The target is a putative uroporphyrin-III C-methyltransferase from Gammaproteobacteria: MIVCKRVYEDKDGYNEGYRVLVDKLWPRGVKKADFHYDEWNKAVAPSTELRKWFHETEDFAEFTQRYNKELEASPENWQSLLAIAKEKSLVLLYSGKDEQHNNAVVLKNFLEHRLSEIK

The starting binder is a 121-residue nanobody: QVQLVESGGGLVQAGGSLRLSCAASGFTFSKNNLHWYRQAPGKEREWVAAIIASGDDTHYADSVKGRFTISRDNAKNTVYLQMNSLKPEDTAVYYCNVQITDDDVDNYSYWGQGTQVTVSA

The two are predicted to dock like this:
Amino acid sequence: MIVCKRVYEDKDGYNEGYRVLVDKLWPRGVKKADFHYDEWNKAVAPSTELRKWFHETEDFAEFTQRYNKELEASPENWQSLLAIAKEKSLVLLYSGKDEQHNNAVVLKNFLEHRLSEIK
Amino acid sequence: QVQLVESGGGLVQAGGSLRLSCAASGFTFSKNNLHWYRQAPGKEREWVAAIIASGDDTHYADSVKGRFTISRDNAKNTVYLQMNSLKPEDTAVYYCNVQITDDDVDNYSYWGQGTQVTVSA
């Protein structure tokens, strides 16, 4: 099971999932010593260029297409996450305030599609 | 400066075993997740195994699960890949990899130079 959790709304961080931060930048105002995570995977995050473009345009459909292409180009960045998701819950942590239109949601759907293709 | 140096590769017959080593320096070894990847000629690099800094959690690609074991020795700053029941399809250059989690700088996935493993039928 893959879930997205906003860092600032993660009150139940005790669950046994594998917790991975998928943003390029560390969340503002969060000390690493105070935050439970198993991995900070900056490489799987959208490129800086794509992130800035999305901030300006707010075109989530086009962002989704471009981010999927970035993911497809670099499978080495997410293959371990896919394998972990088969064994335990994968928690994709992100800091952005739009909980419906963000990089973690796109990545979740990408990984779920890849899981469904393994047959 | 981060350095990863793989060793232990070679030629082995199918069904045989090899143990790969990766000597690491330039970062806090015990606080970072370590990975093995491999790349066969003409193919994409693929992830093989990971060992997580906290605890002894290990994870494997389906193609190697049950045959390969990743481990680490924090006193020697070394990660290992024990490869048993080797098959010809395991033939590849094997790479050690780390992503530095305590670094505030952008991109810190580091790779070794690789060690060749060749499994003959």

The site combines a loop carrying target Y37, D38, E39 and W40, the strand residue Y18, and a helical stretch from E76 to E87. Target lysines K32, K42, K86 and K88 add positive charge. The nanobody lays its framework against the helix, CDR1 and CDR2 against Y18, and CDR3 near W40 and K42. Numbering is sequential along each chain, not by an antibody scheme. All structures and binding outcomes here are computed, and none is measured.

Each design changes binder residues in the parent, the best design so far. The first makes D104->E and N107->S in CDR3, where D104 grazes target W40 and K42, and N107 grazes K42. Here the pair raises predicted binding and is carried forward. E104 rests on target W26 and hydrogen-bonds to the K32 backbone, perhaps thanks to its longer reach, while S107 lies against W40 and K42. Binder D106 gains a salt bridge to K42, and binder V105 loses its backbone hydrogen bond there.

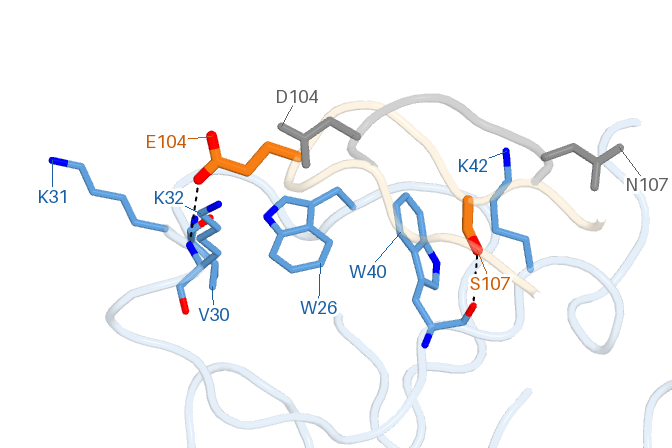
D104->E and N107->S near target W26, K32, W40 and K42, with the old binder overlaid on the new pose, old side chains gray, new ones orange and target residues blue. Dashes in these pictures mark polar contacts in a single prediction; the text follows the consensus of the predictions, so the two can differ.

S54->R and T101->D replace a CDR2 serine that brushes target D38 and a CDR3 threonine resting on target W40. Relative to the parent, they make a far better predicted binder, which becomes the new parent. R54 forms a salt bridge with D38 and a hydrogen bond to the target G17 backbone. D101 stays on W40 and hydrogen-bonds to target Y37, although binder D103 loses its bridge to target K32. Either new polar anchor could explain the gain.

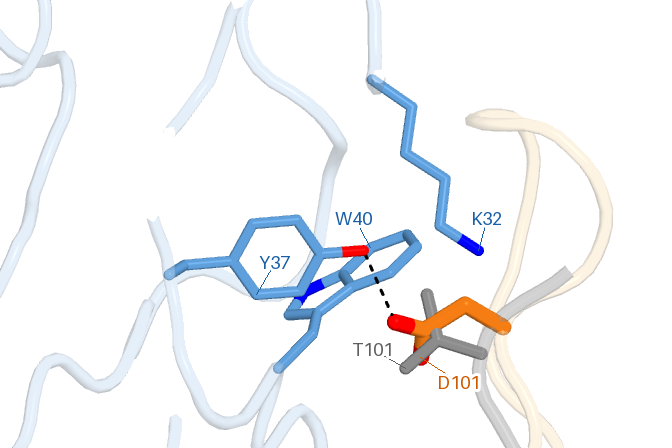
T101->D beside target K32, Y37 and W40.

G55->D alters a CDR2 glycine with no steady partner, and V105->G removes a CDR3 side chain that skims target W40. Incorporating both is expected to boost affinity, and this design becomes the parent. D55 pairs with target K88, G105 lightly touches W26 and W40, and the binder D101 backbone gains a hydrogen bond to target K32. The added charge pair may help, as may a more flexible loop.

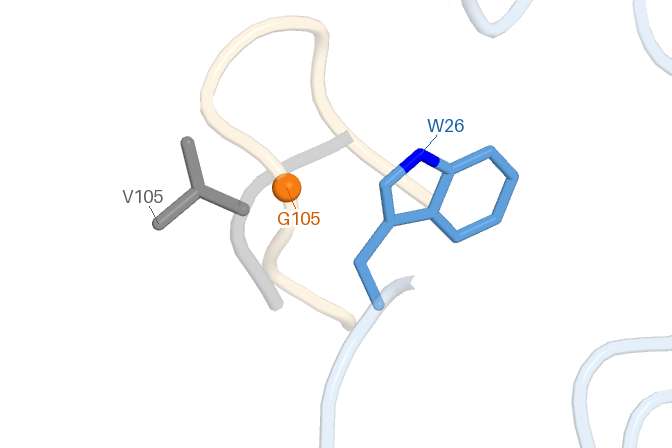
V105->G near target W26.

R54->L and D101->R replace the arginine held by target G17 and D38 and the aspartate held by target K32, Y37 and W40. Against the parent, the predicted advantage lies heavily with the parent. No reliable pose emerges, so contacts cannot explain the loss.

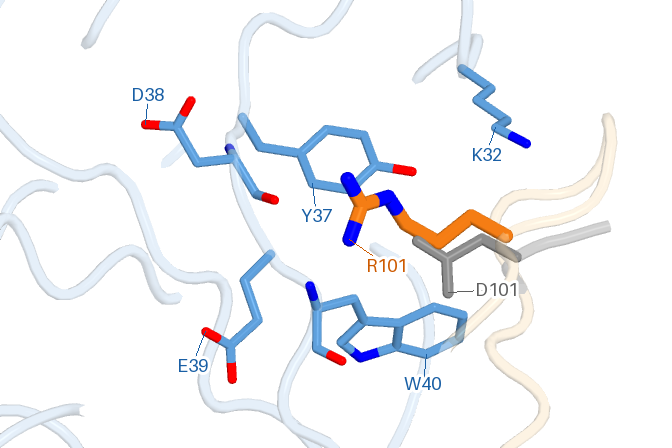
D101->R, overlaid on the earlier pose, near target K32, Y37 and W40.

H59->R changes a CDR2 histidine that lies on target I84 and hydrogen-bonds to E87, while D103->S changes a CDR3 residue grazing target K32. Here the changes sharply lower predicted binding. S103 still grazes K32. R59 lies along target A83, I84 and E87 without the hydrogen bond, and its charge sits near K88, a plausible source of repulsion.

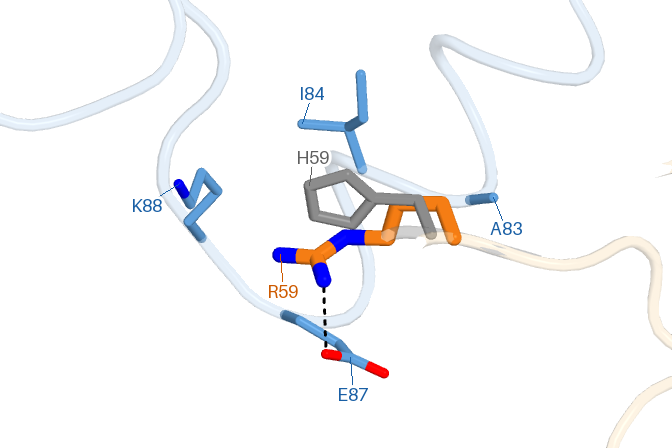
H59->R beside target A83, I84, E87 and K88.

R54->N and D103->E alter the partner of target G17 and D38 and the light contact with K32. They make the nanobody a much poorer predicted binder than the parent. Neither new residue finds a steady partner, and the pose shifts. Binder R45, D55 and D101 lose their links to target E76, K88 and K32, respectively, suggesting that R54 helps set the whole orientation.

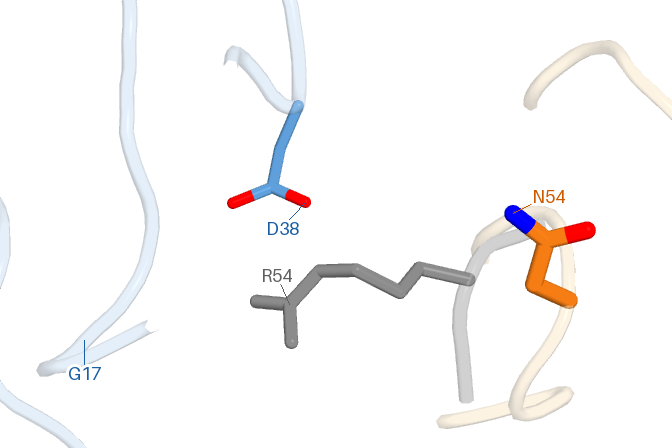
R54->N near target G17 and D38.

R54->S restores the original serine opposite target G17 and D38, and G105->E adds an acid where glycine skims W26 and W40. Incorporating them is predicted to reduce affinity greatly. S54 hydrogen-bonds to D38, E105 has no steady partner, and binder D101 loses its bond to target K32. A neutral hydrogen bond may be a poor substitute for the salt bridge, though the lost glycine could also matter.

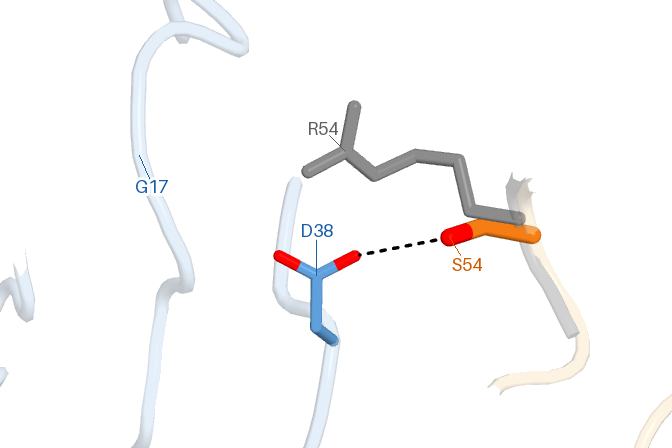
R54->S near target G17 and D38.

D55->V and D57->S remove both CDR2 salt bridges to target K88. In modelled binding, the parent has a large advantage. V55 lies against target D38 and S57 brushes Y18. The pose shifts, and binder N33 trades its bonds to target Y18 and D38 for one to E39. Leaving K88 without either acid is a likely cost.

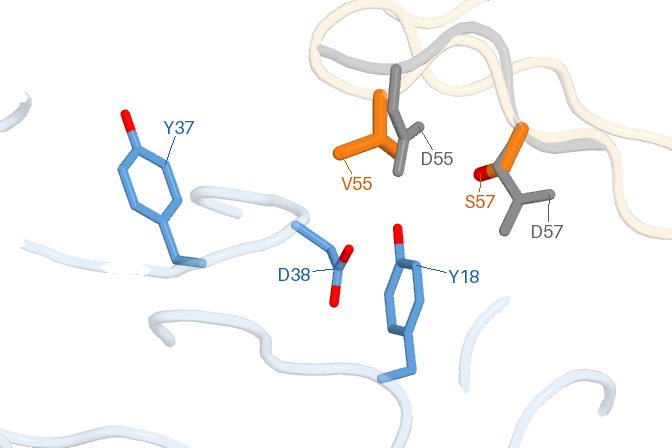
D55->V and D57->S near target Y18, Y37 and D38, with the old binder overlaid on the new pose.

I52->L changes the CDR2 contact with target Y18, and Q99->K replaces a CDR3 glutamine bonded to the target W40 backbone. Here predicted binding holds about steady, and the parent is retained. L52 still covers Y18, while K99 forms a salt bridge with target E39, apparently exchanging one useful polar contact for another.

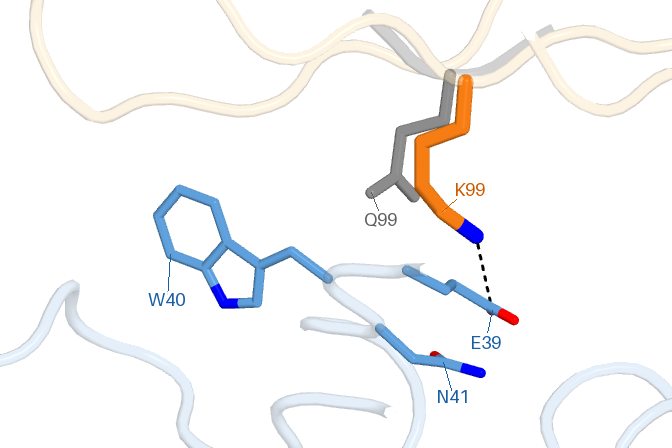
Q99->K beside target E39, W40 and N41.

H59->M and D101->V put nonpolar residues where histidine meets target I84 and E87 and aspartate meets target K32, Y37 and W40. Relative to the parent, the result is a far poorer predicted binder. Neither side chain can make its predecessor's hydrogen bond, but the pose is too uncertain to establish a cause.

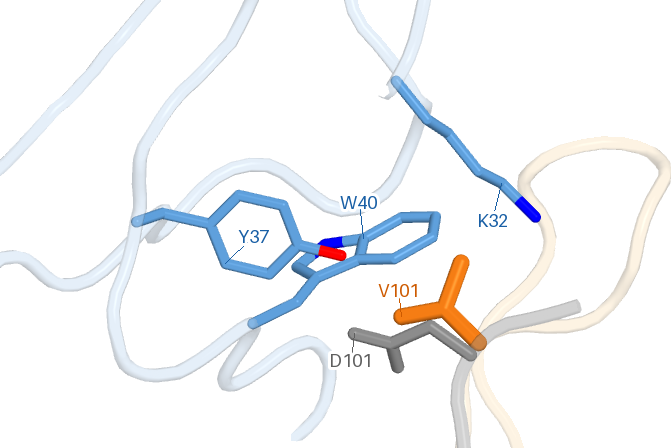
D101->V near target K32, Y37 and W40.

H59->I and D101->W replace the same two residues, whose side chains bond to target E87 and Y37. Incorporating them is expected to cut affinity severely. I59 rests on target A83 and I84, and W101 spreads across target Y37 through W40, but the hydrogen bonds at both positions disappear. Broader packing seems unable to repay that loss.

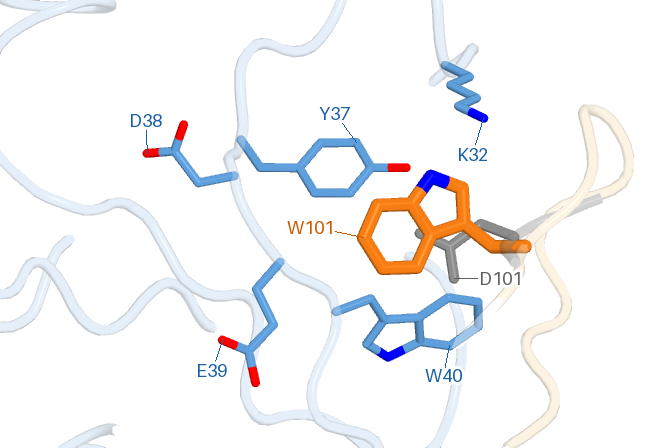
D101->W beside target K32 and Y37 through W40.

D101->G and D106->S remove two CDR3 acids, one engaging target K32, Y37 and W40, the other bridging to K42. The predicted advantage goes to the parent. G101 only brushes K32, and S106 only brushes W40. The loss is milder than in the other designs replacing D101, perhaps because glycine adds no ill-fitting side chain, although the accompanying changes differ.

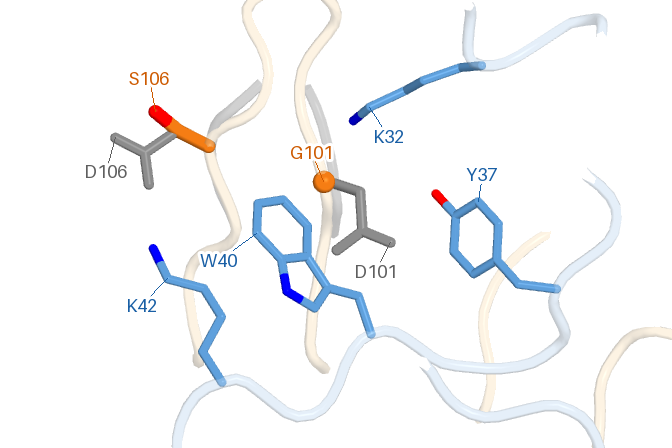
D101->G and D106->S near target K32, Y37, W40 and K42.

N33->Y enlarges a CDR1 residue bonded to target Y18 and the D38 backbone, while D101->E lengthens the acid at target K32, Y37 and W40. Here predicted binding falls steeply, and no dependable pose is found. Crowding at position 33 or a misplaced carboxylate could be responsible.

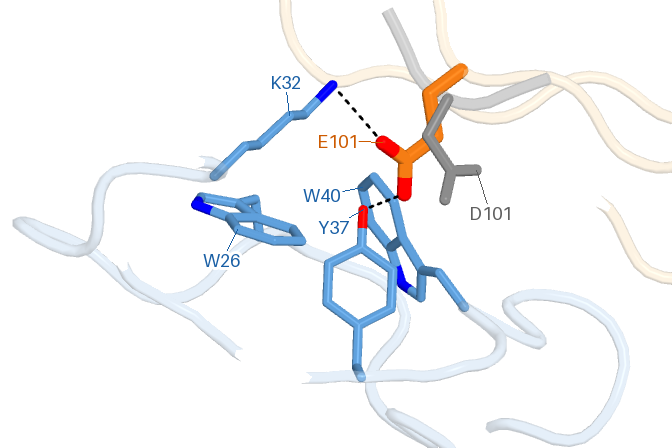
D101->E near target W26, K32, Y37 and W40.

H59->F and D106->Y replace the histidine on target I84 and E87 and the aspartate paired with K42. They make a roughly equivalent predicted binder, so the parent stays. F59 lies against target I84, E87 and K88, Y106 skims W40, and binder R45 loses its hold on target E76. The bonds from H59 and D106 thus appear dispensable, at least with a flat ring at position 59.

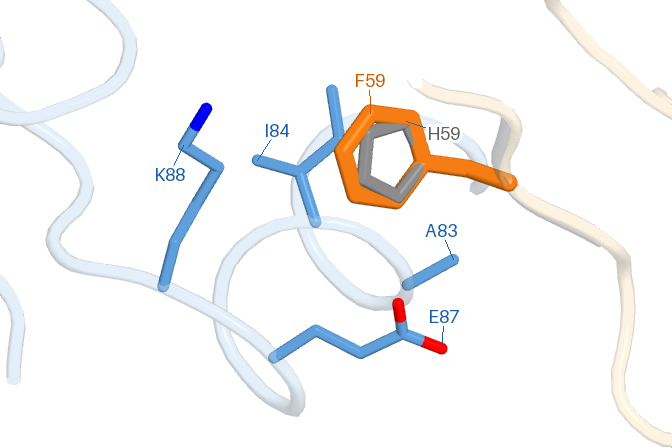
H59->F beside target A83, I84, E87 and K88.

D101->R reverses the charge next to target K32, Y37 and W40, and S107->W enlarges another contact with W40. Incorporating both is predicted to reduce affinity sharply. W107 lies on target W40 and K42 and bonds to the W40 backbone, while binder Q99 loses its own bond there. R101 touches target W26, K32 and W40 but lacks the aspartate's hydrogen bonds and probably repels K32.

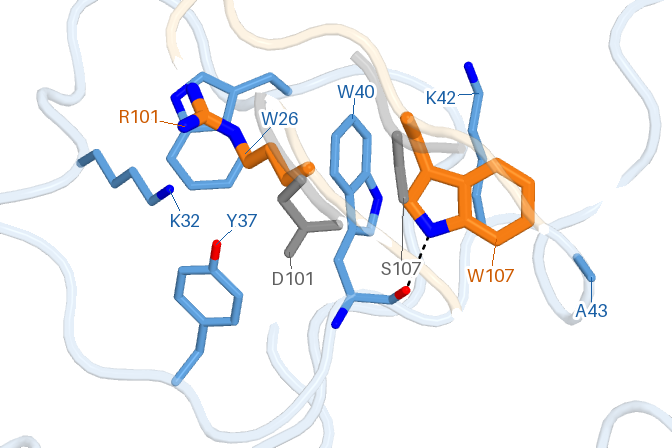
D101->R and S107->W near target W26, K32, Y37, W40 and K42.

I52->L and D57->S alter the contact with target Y18 and one bridge to K88. The computed comparison is about a tie, and the parent is kept. L52 touches target Y18 and I84, and S57 hydrogen-bonds to K88. One acid seems sufficient here, which points to D55->V, alone or combined with D57->S, as the cause of that earlier pair's loss.

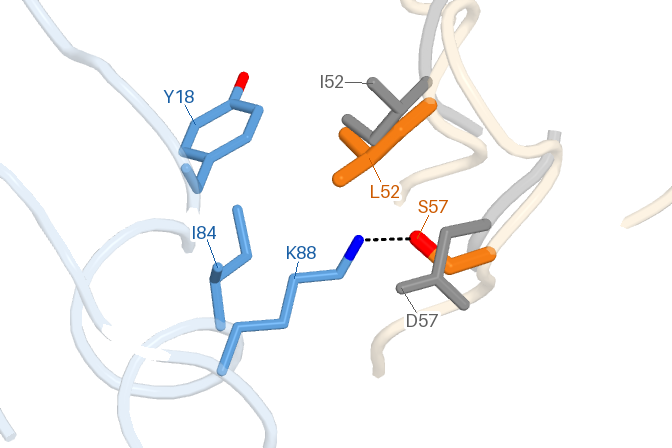
I52->L and D57->S beside target Y18, I84 and K88.

N33->F and R54->K replace the asparagine bonded to target Y18 and D38 and the arginine linking G17 and D38. Here predicted binding drops greatly, with no trustworthy pose to interpret. Lysine keeps the charge, but its effect cannot be separated from that of a bulky ring unable to make the bonds of N33.

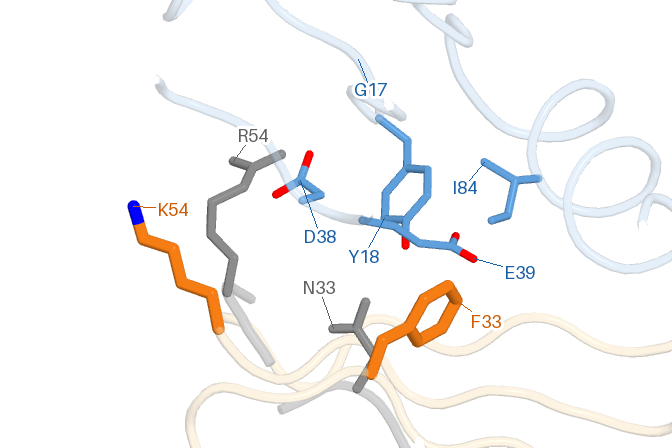
N33->F and R54->K near target G17, Y18, D38, E39 and I84.

R54->Y and G105->L replace the partner of target G17 and D38 and the glycine skimming W26 and W40. Relative to the parent, they make a much poorer predicted binder. Y54 finds no steady partner, and L105 only grazes target K32 and W40. Binder R45 loses its bridge to target E76, and binder D101 its bond to K32. Losing the arginine anchor and stiffening CDR3 may both contribute.

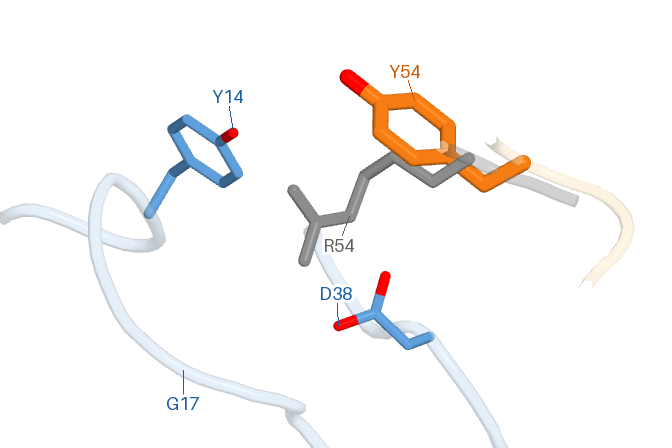
R54->Y near target Y14, G17 and D38.

The best design overall is the third, carrying S54->R, G55->D, T101->D, D104->E, V105->G and N107->S. Its interface is modelled with confidence, and it is predicted to bind far better than the start.

Its sequence is: QVQLVESGGGLVQAGGSLRLSCAASGFTFSKNNLHWYRQAPGKEREWVAAIIARDDDTHYADSVKGRFTISRDNAKNTVYLQMNSLKPEDTAVYYCNVQIDDDEGDSYSYWGQGTQVTVSA

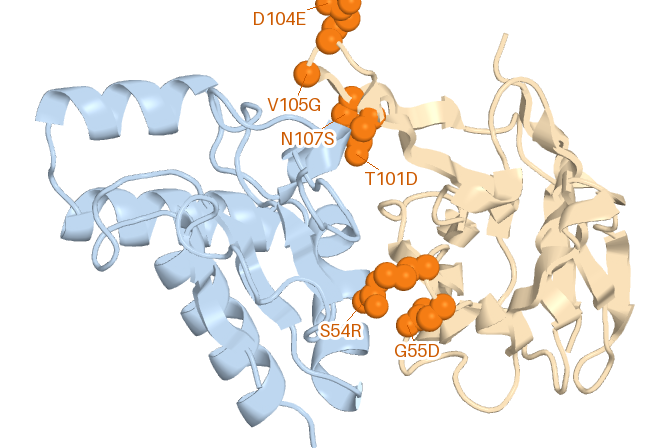
The final complex, with the target pale blue, the binder pale orange and side chains that differ from the start as orange spheres.

The predictions favor precisely placed polar groups: arginine at binder position 54 for target D38 and G17, aspartate at 101 for target K32, Y37 and W40, and an acid at 55 for K88. They also favor keeping asparagine at 33 for target Y18 and D38, and glycine at 105. Binder framework residues R45, W47, D62 and K65 hold the target helix and remain untested.

There appears to be latitude for isoleucine or leucine at binder position 52, aspartate or serine at 57, histidine or phenylalanine at 59, glutamine or lysine at 99, and aspartate or tyrosine at 106. The predictions disfavor arginine at 59 or 101 beside target lysines, aromatic bulk at 33, removal of both acids facing K88, and nonpolar replacements at 54 or 101. Because every change comes paired with another, each single-position preference remains an inference.